# Mutating a nanobody against a Mesonia periplasmic heavy metal sensor

A glutamine sits partway along a helical face of this periplasmic heavy metal sensor from Mesonia, with lysines to one side and hydrophobic residues to the other. Our binder is a nanobody that meets it with two loops. All structures and outcomes here are model predictions, not experimental results.

Target sequence: MKSIISLLLIGFLTINIQAQEVLASEVTPQIEQQVENEVKILKNKLALTGKQESLIRLKLKNFGVKEQEIIKSSLQPEEKKKAVMALKQNEVLEMRNILTDAQYNQYVSMMLEKK

Starting nanobody: QVKLEESGGGLVQAGRSLRLSCAASEHTDDIWIMGWFRQAPGKERESVAVIFFFVGKTSYADSVKGRFTISRDNAKKTLYLQMNSLKPEDTAVYYCAAKDYSPDYKASWGQGTQVTVSS

The two are predicted to dock like this:
């Protein structure tokens, strides 16, 4: 009983702690600067609230770290390209959980206008 | 580069329907998002409906929810916009747009098709 519970708790705690530590330790100054630039654009274009801004900042940092992991991986160049695009699509979809319908439609429009 | 060609616009009475088509060119394997936009005279272009290819999800402007349906025929590489219960305020030039997942990130736009809804 105690060993089984300890294994489950250690496994859950290790995954949570390791995911959080990896995120914090892997957020480079370049990622932070890129996130702040993107948040500034989104705040101006979408009239973000302070709460929306904070949630988006956290999400973009997480995606920035995941993008770096893909870039540094041993995947072939075409596989890296596809993984980054899938990550970006997930980012776009997860923004729906933060933005209103009107903001989200504007957000998607900005993506189609971006070079 | 994806080339897009819209068709299906025209003059129609309020309450009626139109179906717009957007044919995509030989670069369709790289497309990951497509959508319909519209621009009425003197107004900014606005998003109408978007489809996300990887997850198969759609998004609609509030003004068209329940009346418009975006869909795709994978075999024909064609995007559709079924527009039901049309209103005079739907009058606009409708544009198809696509973004591939190329690192060079180029959005492609069609030439537009006029939809005019008369009362």
């Amino acid at each position: 009983m105690k060993s089984i519970i300890s294994l489950l708790l250690i496994g859950f705690l290790t995954i949570n702690i390791q995911a959080q530590e990896v995120l914090a330790s892997e957020v480079t100054p370049q990622i932070e600067q890129q996130v702040e630039n993107e948040v500034k654009i989104l705040k101006n274009k979408l009239a973000l609230t302070g709460k929306q801004e904070s949630l988006i900042r956290l999400k973009l940092k997480n995606f920035g770290v995941k993008e770096q992991e893909i870039i540094k991986s041993s995947l072939q160049p075409e596989e890296k390209k596809k993984a980054v695009m899938a990550l970006k699509q997930n980012e776009v979809l997860e923004m729906r959980n933060i933005l209103t319908d009107a903001q989200y439609n504007q957000y998607v429009s900005m993506m189609l206008e971006k070079k | 580069q994806v080339k897009l060609e819209e068709s299906g616009g025209g003059l129609v009475q309020a309450g009626r329907s139109l179906r717009l088509s957007c044919a995509a060119s030989e670069h369709t394997d790289d497309i990951w998002i497509m959508g319909w936009f519209r621009q009425a005279p003197g107004k900014e272009r606005e998003s109408v409906a978007v489809i996300f290819f990887f997850v198969g999800k759609t998004s609609y402007a509030d003004s068209v929810k329940g009346r418009f349906t975006i869909s795709r025929d994978n075999a024909k590489k064609t995007l559709y916009l079924q527009m039901n219960s049309l209103k005079p305020e739907d009058t606009a030039v409708y544009y198809c747009a696509a973004k591939d997942y190329s690192p060079d990130y180029k959005a492609s736009w069609g030439q537009g098709t006029q939809v005019t809804v008369s009362s």

Numbering is sequential along each chain, rather than following an antibody scheme. That glutamine is the target's Gln89, which hydrogen-bonds to the backbone of the nanobody's CDR1 and CDR2. Each mutant is built on, and compared with, the best design so far: the working design.

## Lysine 106 to tyrosine

Incorporating tyrosine at 106 is predicted to leave affinity about the same. The CDR3 lysine only grazes the target's Lys115, whereas the ring packs against it. The added contact brings no clear gain, so the lysine stays.

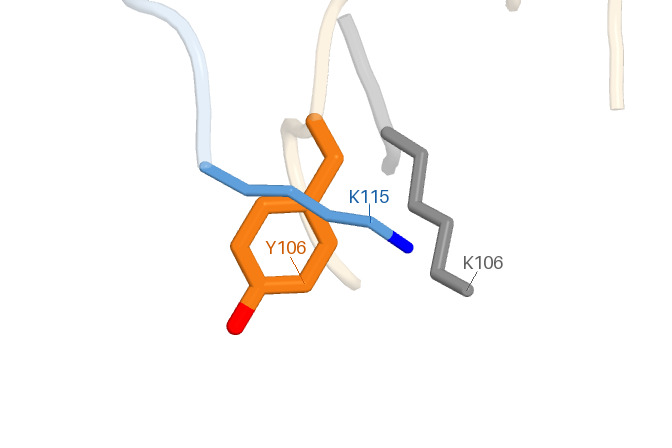
Lysine 106 to tyrosine beside the target's Lys115, with the old side chain gray, the new one orange and target residues blue. Throughout, dashed lines are the polar contacts of just the one model drawn; the discussion ignores those that don't recur across predictions.

## Serine 59 to leucine, serine 102 to leucine

With both leucines, the binder likely ranks alongside the working design. In CDR2, Leu59 keeps the serine's packing on the target's Tyr104 but has no hydroxyl to hydrogen-bond with the target's Asn105. Position 102 makes no steady contact either way. Neither mutation is kept.

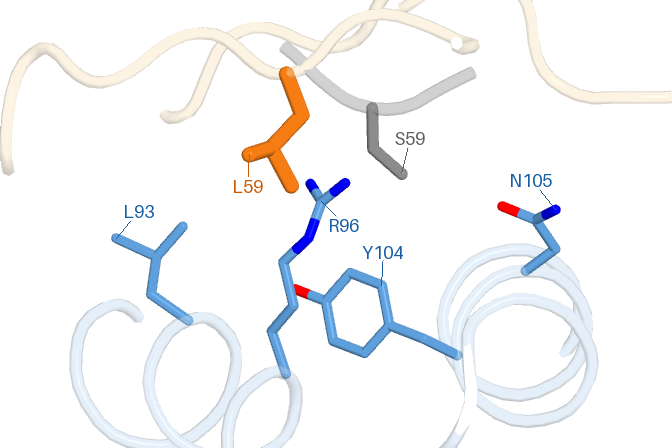
Serine 59 to leucine, with the target's Leu93, Arg96, Tyr104 and Asn105.

## Aspartate 104 to histidine

There is reason to expect that histidine here makes binding neither stronger nor weaker. The CDR3 aspartate has no steady partner, and the histidine merely brushes the target's Lys115. The position looks peripheral, and the aspartate stays.

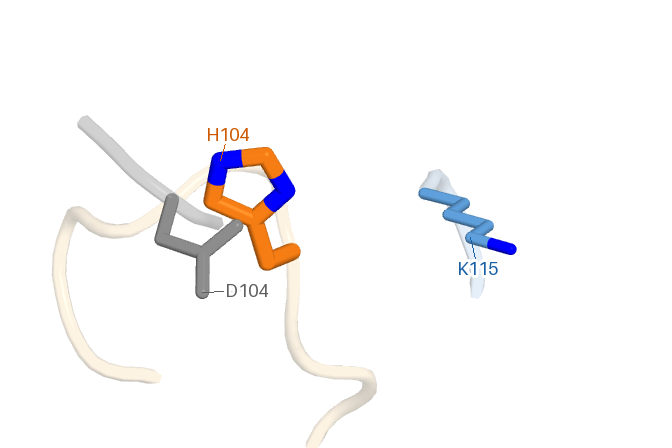
Aspartate 104 to histidine near the target's Lys115.

## Phenylalanine 53 to isoleucine

Per the model, binding after the swap to isoleucine moves neither up nor down. Both CDR2 side chains make only glancing contact with the target's Gln89, so the ring probably contributes little. The working design is unchanged.

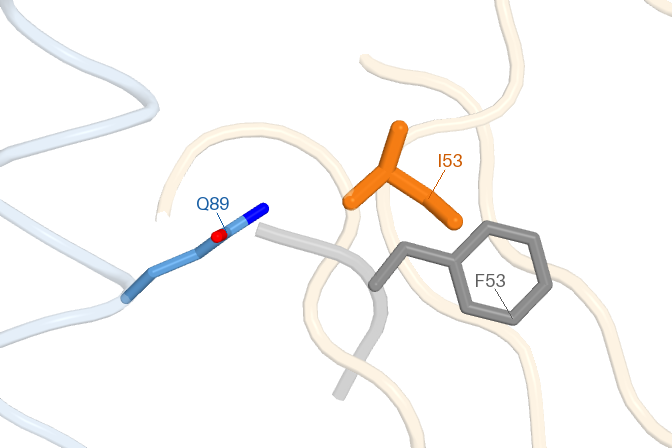
Phenylalanine 53 to isoleucine beside the target's Gln89.

## Phenylalanine 52 to arginine, tyrosine 105 to proline

Against the target, the Arg52/Pro105 form is predicted to perform far worse than the working design, and it cannot be placed reliably. Phe52 in CDR2 normally rests on the target's Gln89, Val92, Leu93, Tyr104 and Val108, a largely nonpolar patch ill suited to a charge. Tyr105 hardly reaches the target's Met111, but proline could distort CDR3. Either mutation may be responsible, and both are dropped.

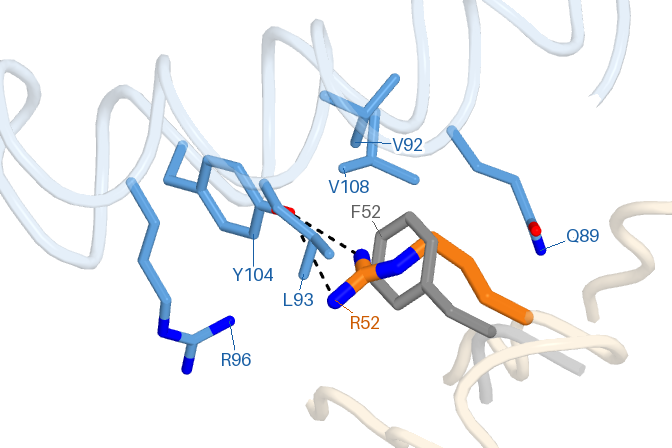
Phenylalanine 52 to arginine, with the target's Gln89, Val92, Leu93, Arg96, Tyr104 and Val108.

## Phenylalanine 52 to asparagine, phenylalanine 54 to aspartate

Incorporating this pair is predicted to reduce affinity sharply, again leaving no trustworthy pose. Besides Phe52, it removes the CDR2 ring that covers the target's Ala86 and Gln89. Short polar side chains presumably cannot replace that much packing, so both phenylalanines remain.

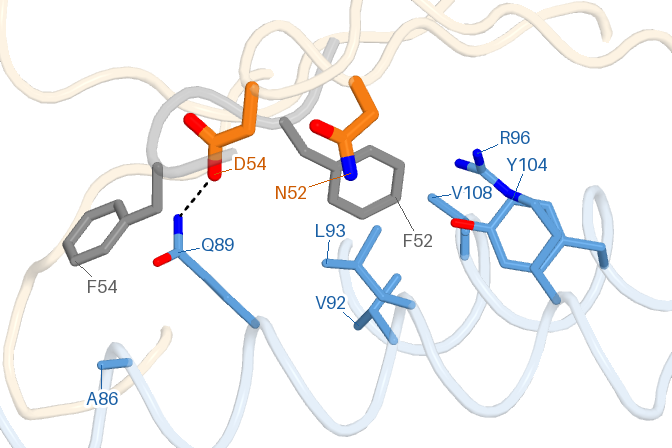
Phenylalanine 52 to asparagine and phenylalanine 54 to aspartate, with target residues including Ala86, Gln89, Val92 and Leu93.

## Valine 55 to leucine, alanine 107 to serine

With Leu55 and Ser107, the binder likely ranks level with the working design. Position 55 keeps its backbone hydrogen bond while its packing shifts from the target's Leu93 to Gln89. In CDR3, serine packs on the target's Leu112 as alanine does and adds a hydrogen bond to its backbone. Neither is carried forward.

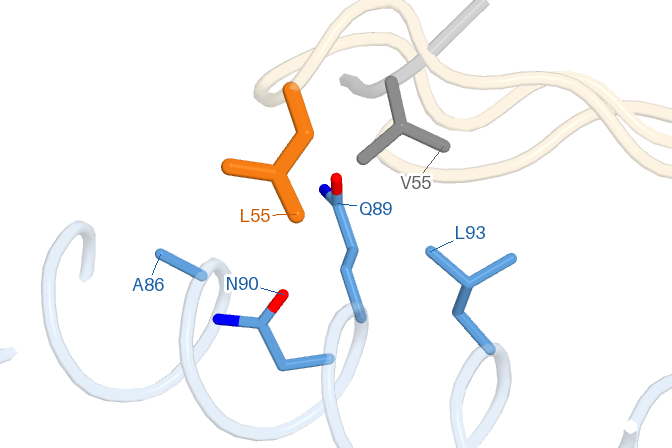
Valine 55 to leucine, with the target's Ala86, Gln89, Asn90 and Leu93.

## Tryptophan 32 to leucine, phenylalanine 54 to methionine

There is reason to expect that these mutations make binding much stronger. Leu32 in CDR1 keeps the tryptophan's packing on the target's Lys88 and Gln89 but gives up Met111. Met54 lies on the target's Met85 and Ala86, where the ring covers Ala86 and Gln89. Both backbone hydrogen bonds to Gln89 survive.

Slimmer, more flexible side chains may fit the helix better, though the credit cannot be divided. This becomes the working design.

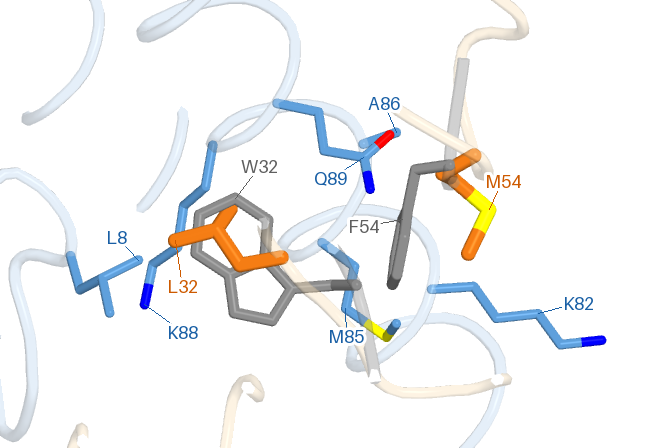
Tryptophan 32 to leucine and phenylalanine 54 to methionine, with target residues including Met85, Ala86, Lys88 and Gln89.

## Tyrosine 101 to aspartate, alanine 107 to serine

Per the model, binding after this pair moves steeply downward. The nanobody's Asp101, in CDR3, retains the tyrosine's contact with the target's Met85 and forms a salt bridge with Lys81. Ser107 again hydrogen-bonds to the target's Leu112 backbone. Leu32 loses its packing on the target's Lys88, but the contacts hardly explain so large a drop. The mutant is discarded.

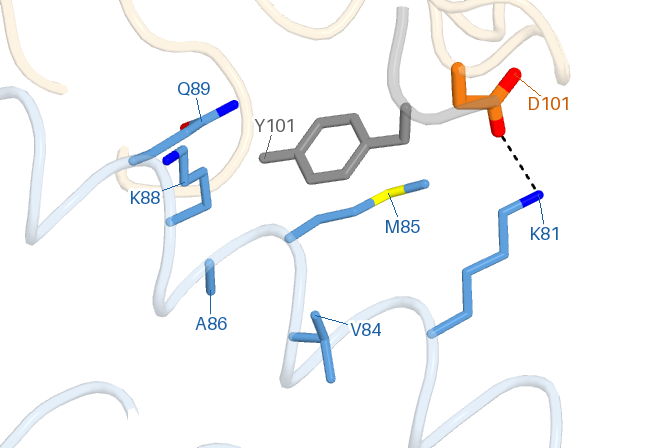
Tyrosine 101 to aspartate, with target residues including Lys81, Met85 and Lys88.

## Aspartate 100 to leucine, tyrosine 101 to aspartate

Against the target, the Leu100/Asp101 form is predicted to perform better than the working design. This time the new aspartate pairs with the target's Lys88, packing on it and on Met85. Position 100 has no steady target contact before or after.

Removing the neighboring negative charge may let CDR3 present the aspartate differently. Since Asp101 also appears in the preceding mutant, its context seems to matter. Both mutations join the working design.

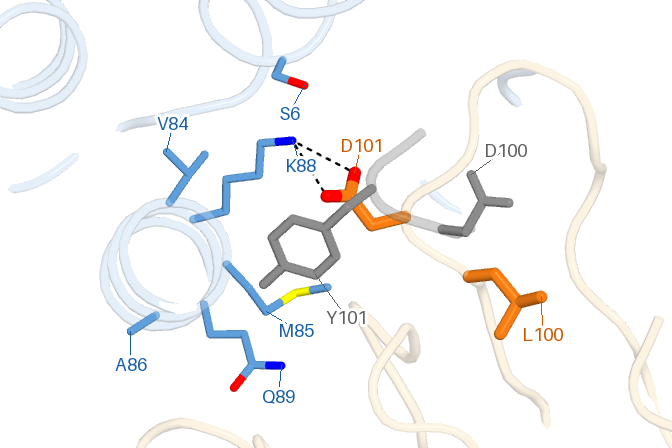
Aspartate 100 to leucine and tyrosine 101 to aspartate, with target residues including Met85, Lys88 and Gln89.

## Leucine 32 to threonine, aspartate 101 to tyrosine

Incorporating Thr32 and Tyr101 is predicted to reduce affinity. Threonine keeps the backbone bond to the target's Gln89 but loses leucine's packing on Met85 and Lys88. Tyrosine gives up the Lys88 salt bridge and moves to the target's Lys81 and Lys82. The nanobody's Ile31 and Val55 also lose their bonds to Gln89, suggesting a looser grip on the helix. Neither is kept.

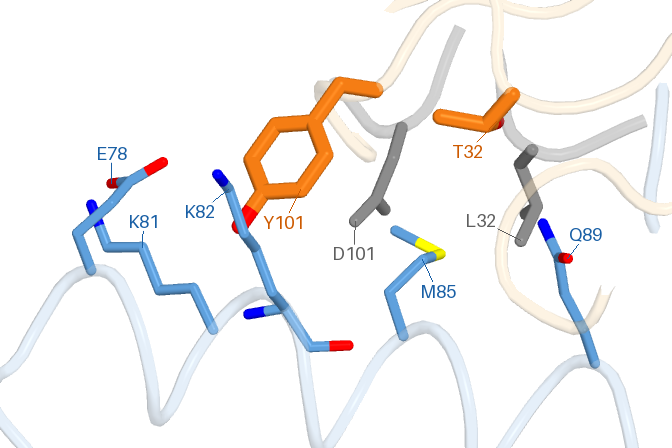
Leucine 32 to threonine and aspartate 101 to tyrosine, with target residues including Lys81, Lys82, Met85 and Gln89.

## Methionine 54 to phenylalanine, proline 103 to glycine

With Phe54 and Gly103, the binder likely ranks below the working design. The ring keeps methionine's contacts with the target's Lys82, Met85 and Ala86 and adds packing on Gln89, while glycine loses proline's faint touch on Lys115. Contacts alone do not explain the decline; ring bulk or a floppier CDR3 might. Both are dropped.

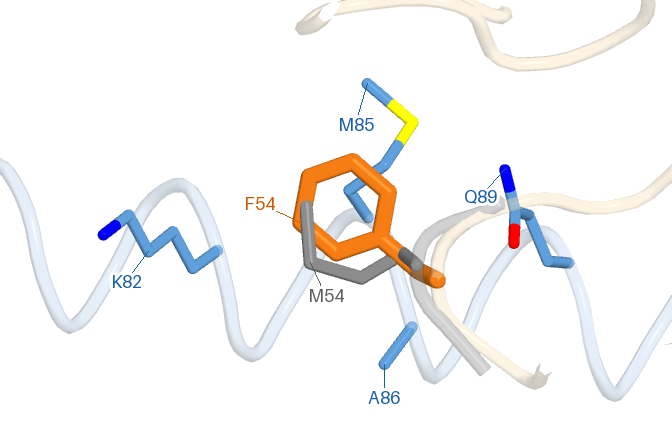
Methionine 54 to phenylalanine, with the target's Lys82, Met85, Ala86 and Gln89.

## Aspartate 29 to proline

There is reason to expect that proline here makes binding much weaker. The aspartate only skims the target's Met85, and proline has no steady contact, but their CDR1 neighbors suffer. Asp30 loses its salt bridge to the target's Lys81, Ile31 its backbone bond to Gln89, and Leu32 its packing on Lys88. Proline's rigid backbone probably reshapes the loop, and Asp29 stays.

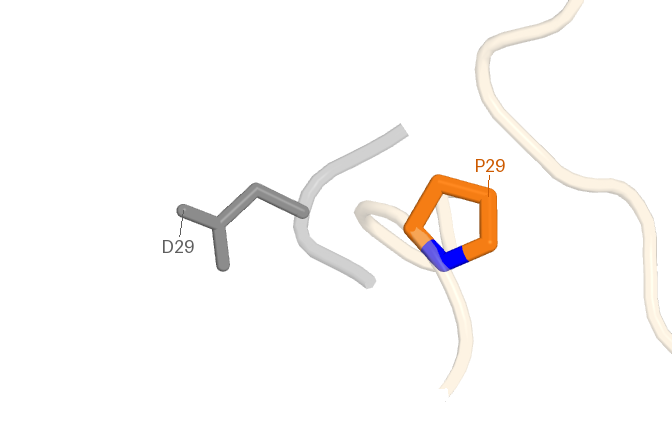
Aspartate 29 to proline, with no target residue close enough to be drawn.

## Methionine 54 to glutamate

Per the model, binding after the change to glutamate moves upward. Glu54 preserves the packing on the target's Lys82, Met85 and Ala86 and the backbone bond to Gln89, while adding a salt bridge to Lys82. Its methylene groups apparently stand in for methionine as its tip reaches the charge. This is the new working design.

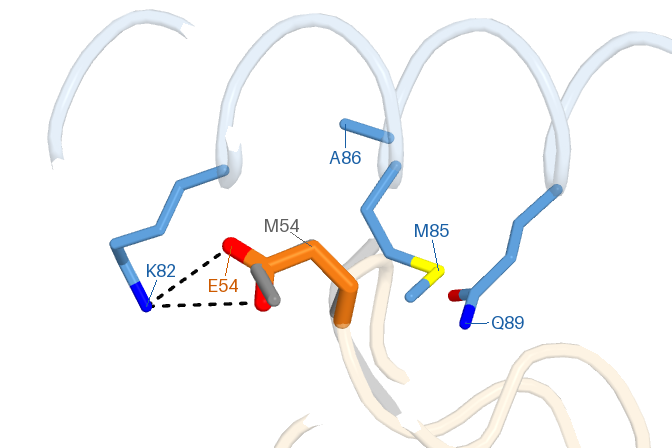
Methionine 54 to glutamate, with the target's Lys82, Met85, Ala86 and Gln89.

## Leucine 32 to aspartate, serine 102 to asparagine

Against the target, the Asp32/Asn102 form is predicted to perform far worse than the working design. Asp32 gains a hydrogen bond to the target's Gln89 but stops packing on Lys88, and the nanobody's Asp101 loses its salt bridge to that lysine. Position 102 still has no steady contact, making the loss of leucine the likelier cause. Both are discarded.

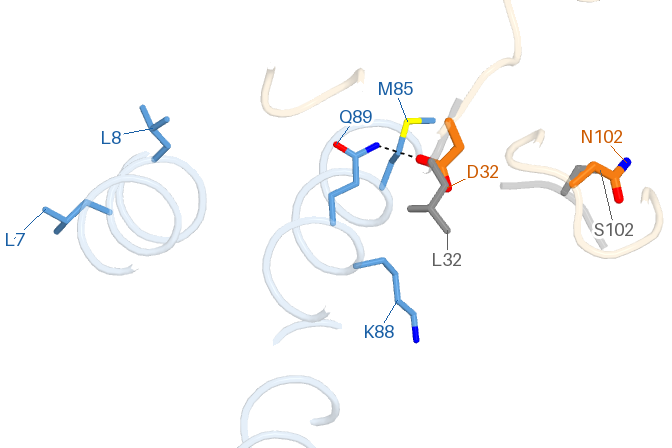
Leucine 32 to aspartate and serine 102 to asparagine, with target residues including Met85, Lys88 and Gln89.

## Phenylalanine 52 to leucine, valine 55 to tryptophan

Incorporating Leu52 and Trp55 is predicted to cut affinity severely, with no dependable pose. In the working design, Phe52 covers the target's Gln89, Val92 and Leu93, while Val55 nestles against Ala86, Gln89 and Asn90. Leucine may underfill the first spot, or tryptophan may crowd the second. Neither is kept.

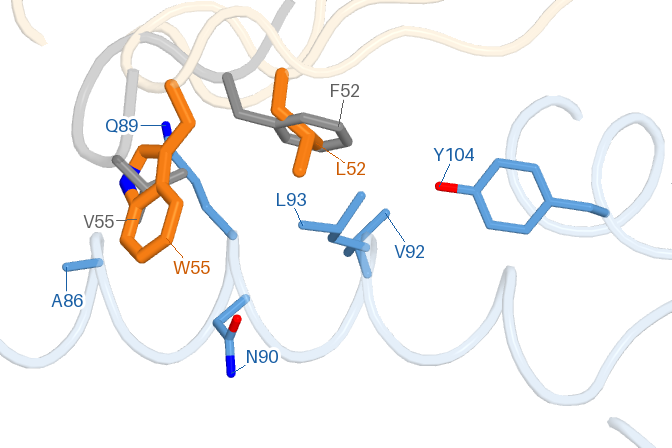
Phenylalanine 52 to leucine and valine 55 to tryptophan, with target residues including Ala86, Gln89, Asn90, Val92 and Leu93.

## Glutamate 54 to tryptophan, aspartate 101 to glutamate

With Trp54 and Glu101, the binder likely ranks far below the working design. Tryptophan forfeits the salt bridge to the target's Lys82 and trades packing on Ala86 for Gln89. Glu101 reproduces the aspartate's contacts, including the bridge to the target's Lys88. That points toward position 54 without isolating it, and both mutations are dropped.

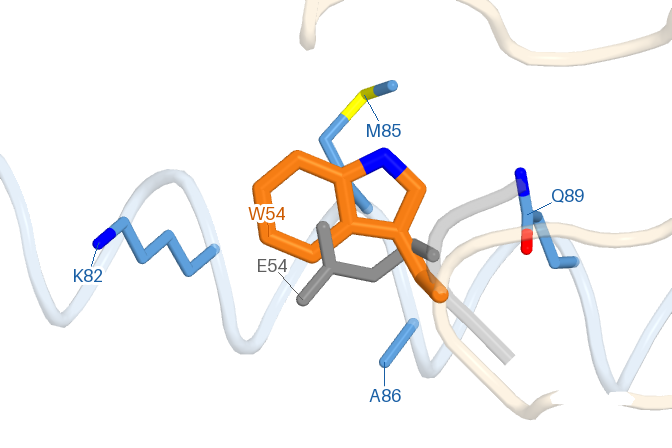
Glutamate 54 to tryptophan, with the target's Lys82, Met85, Ala86 and Gln89.

## Alanine 107 to serine

There is reason to expect that serine alone leaves binding about as strong as before. Both small side chains pack on the target's Leu112, and here serine adds no hydrogen bond. Alanine stays.

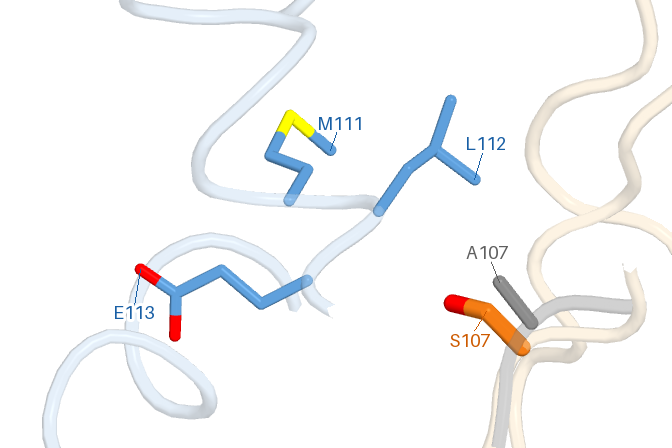
Alanine 107 to serine, with the target's Met111, Leu112 and Glu113.

## What this target wants from a binder

The best design carries tryptophan 32 to leucine, phenylalanine 54 to glutamate, aspartate 100 to leucine and tyrosine 101 to aspartate. It is predicted to bind far better than the start, with a confidently modelled interface.

Final nanobody: QVKLEESGGGLVQAGRSLRLSCAASEHTDDILIMGWFRQAPGKERESVAVIFFEVGKTSYADSVKGRFTISRDNAKKTLYLQMNSLKPEDTAVYYCAAKLDSPDYKASWGQGTQVTVSS

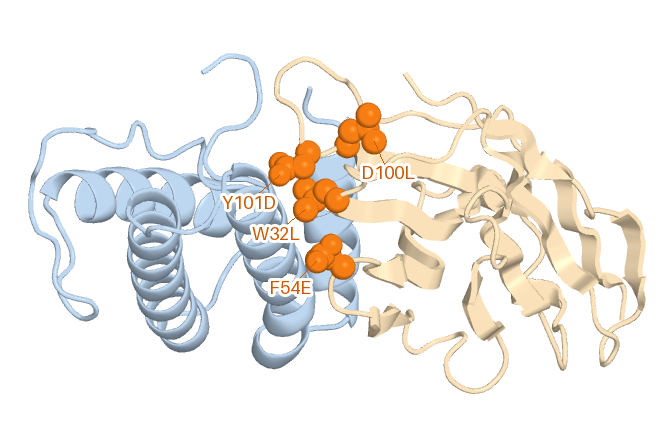
The final complex, with the target pale blue, the binder pale orange and side chains that differ from the start as orange spheres.

The predictions favor a binder that surrounds the target's Gln89 with backbone hydrogen bonds, here from positions 31, 32, 54 and 55. They favor acidic partners for the nearby target lysines: Asp30 for Lys81, Glu54 for Lys82, and Asp101, alongside Leu100, for Lys88.

Hydrophobic packing completes the interface. The nanobody's Leu32 covers the target's Met85 and Lys88, and Phe52 covers Val92 and Leu93. Farther along, the nanobody's Phe37, Ala107 and Trp109 gather around the target's Leu112.

The predictions disfavor proline at binder position 29. They also argue against short polar residues at 32, aromatic bulk at 54 and replacing Phe52, although those lessons come from paired mutations. Extra contacts at the rim, near the target's Lys115, bring no clear predicted benefit.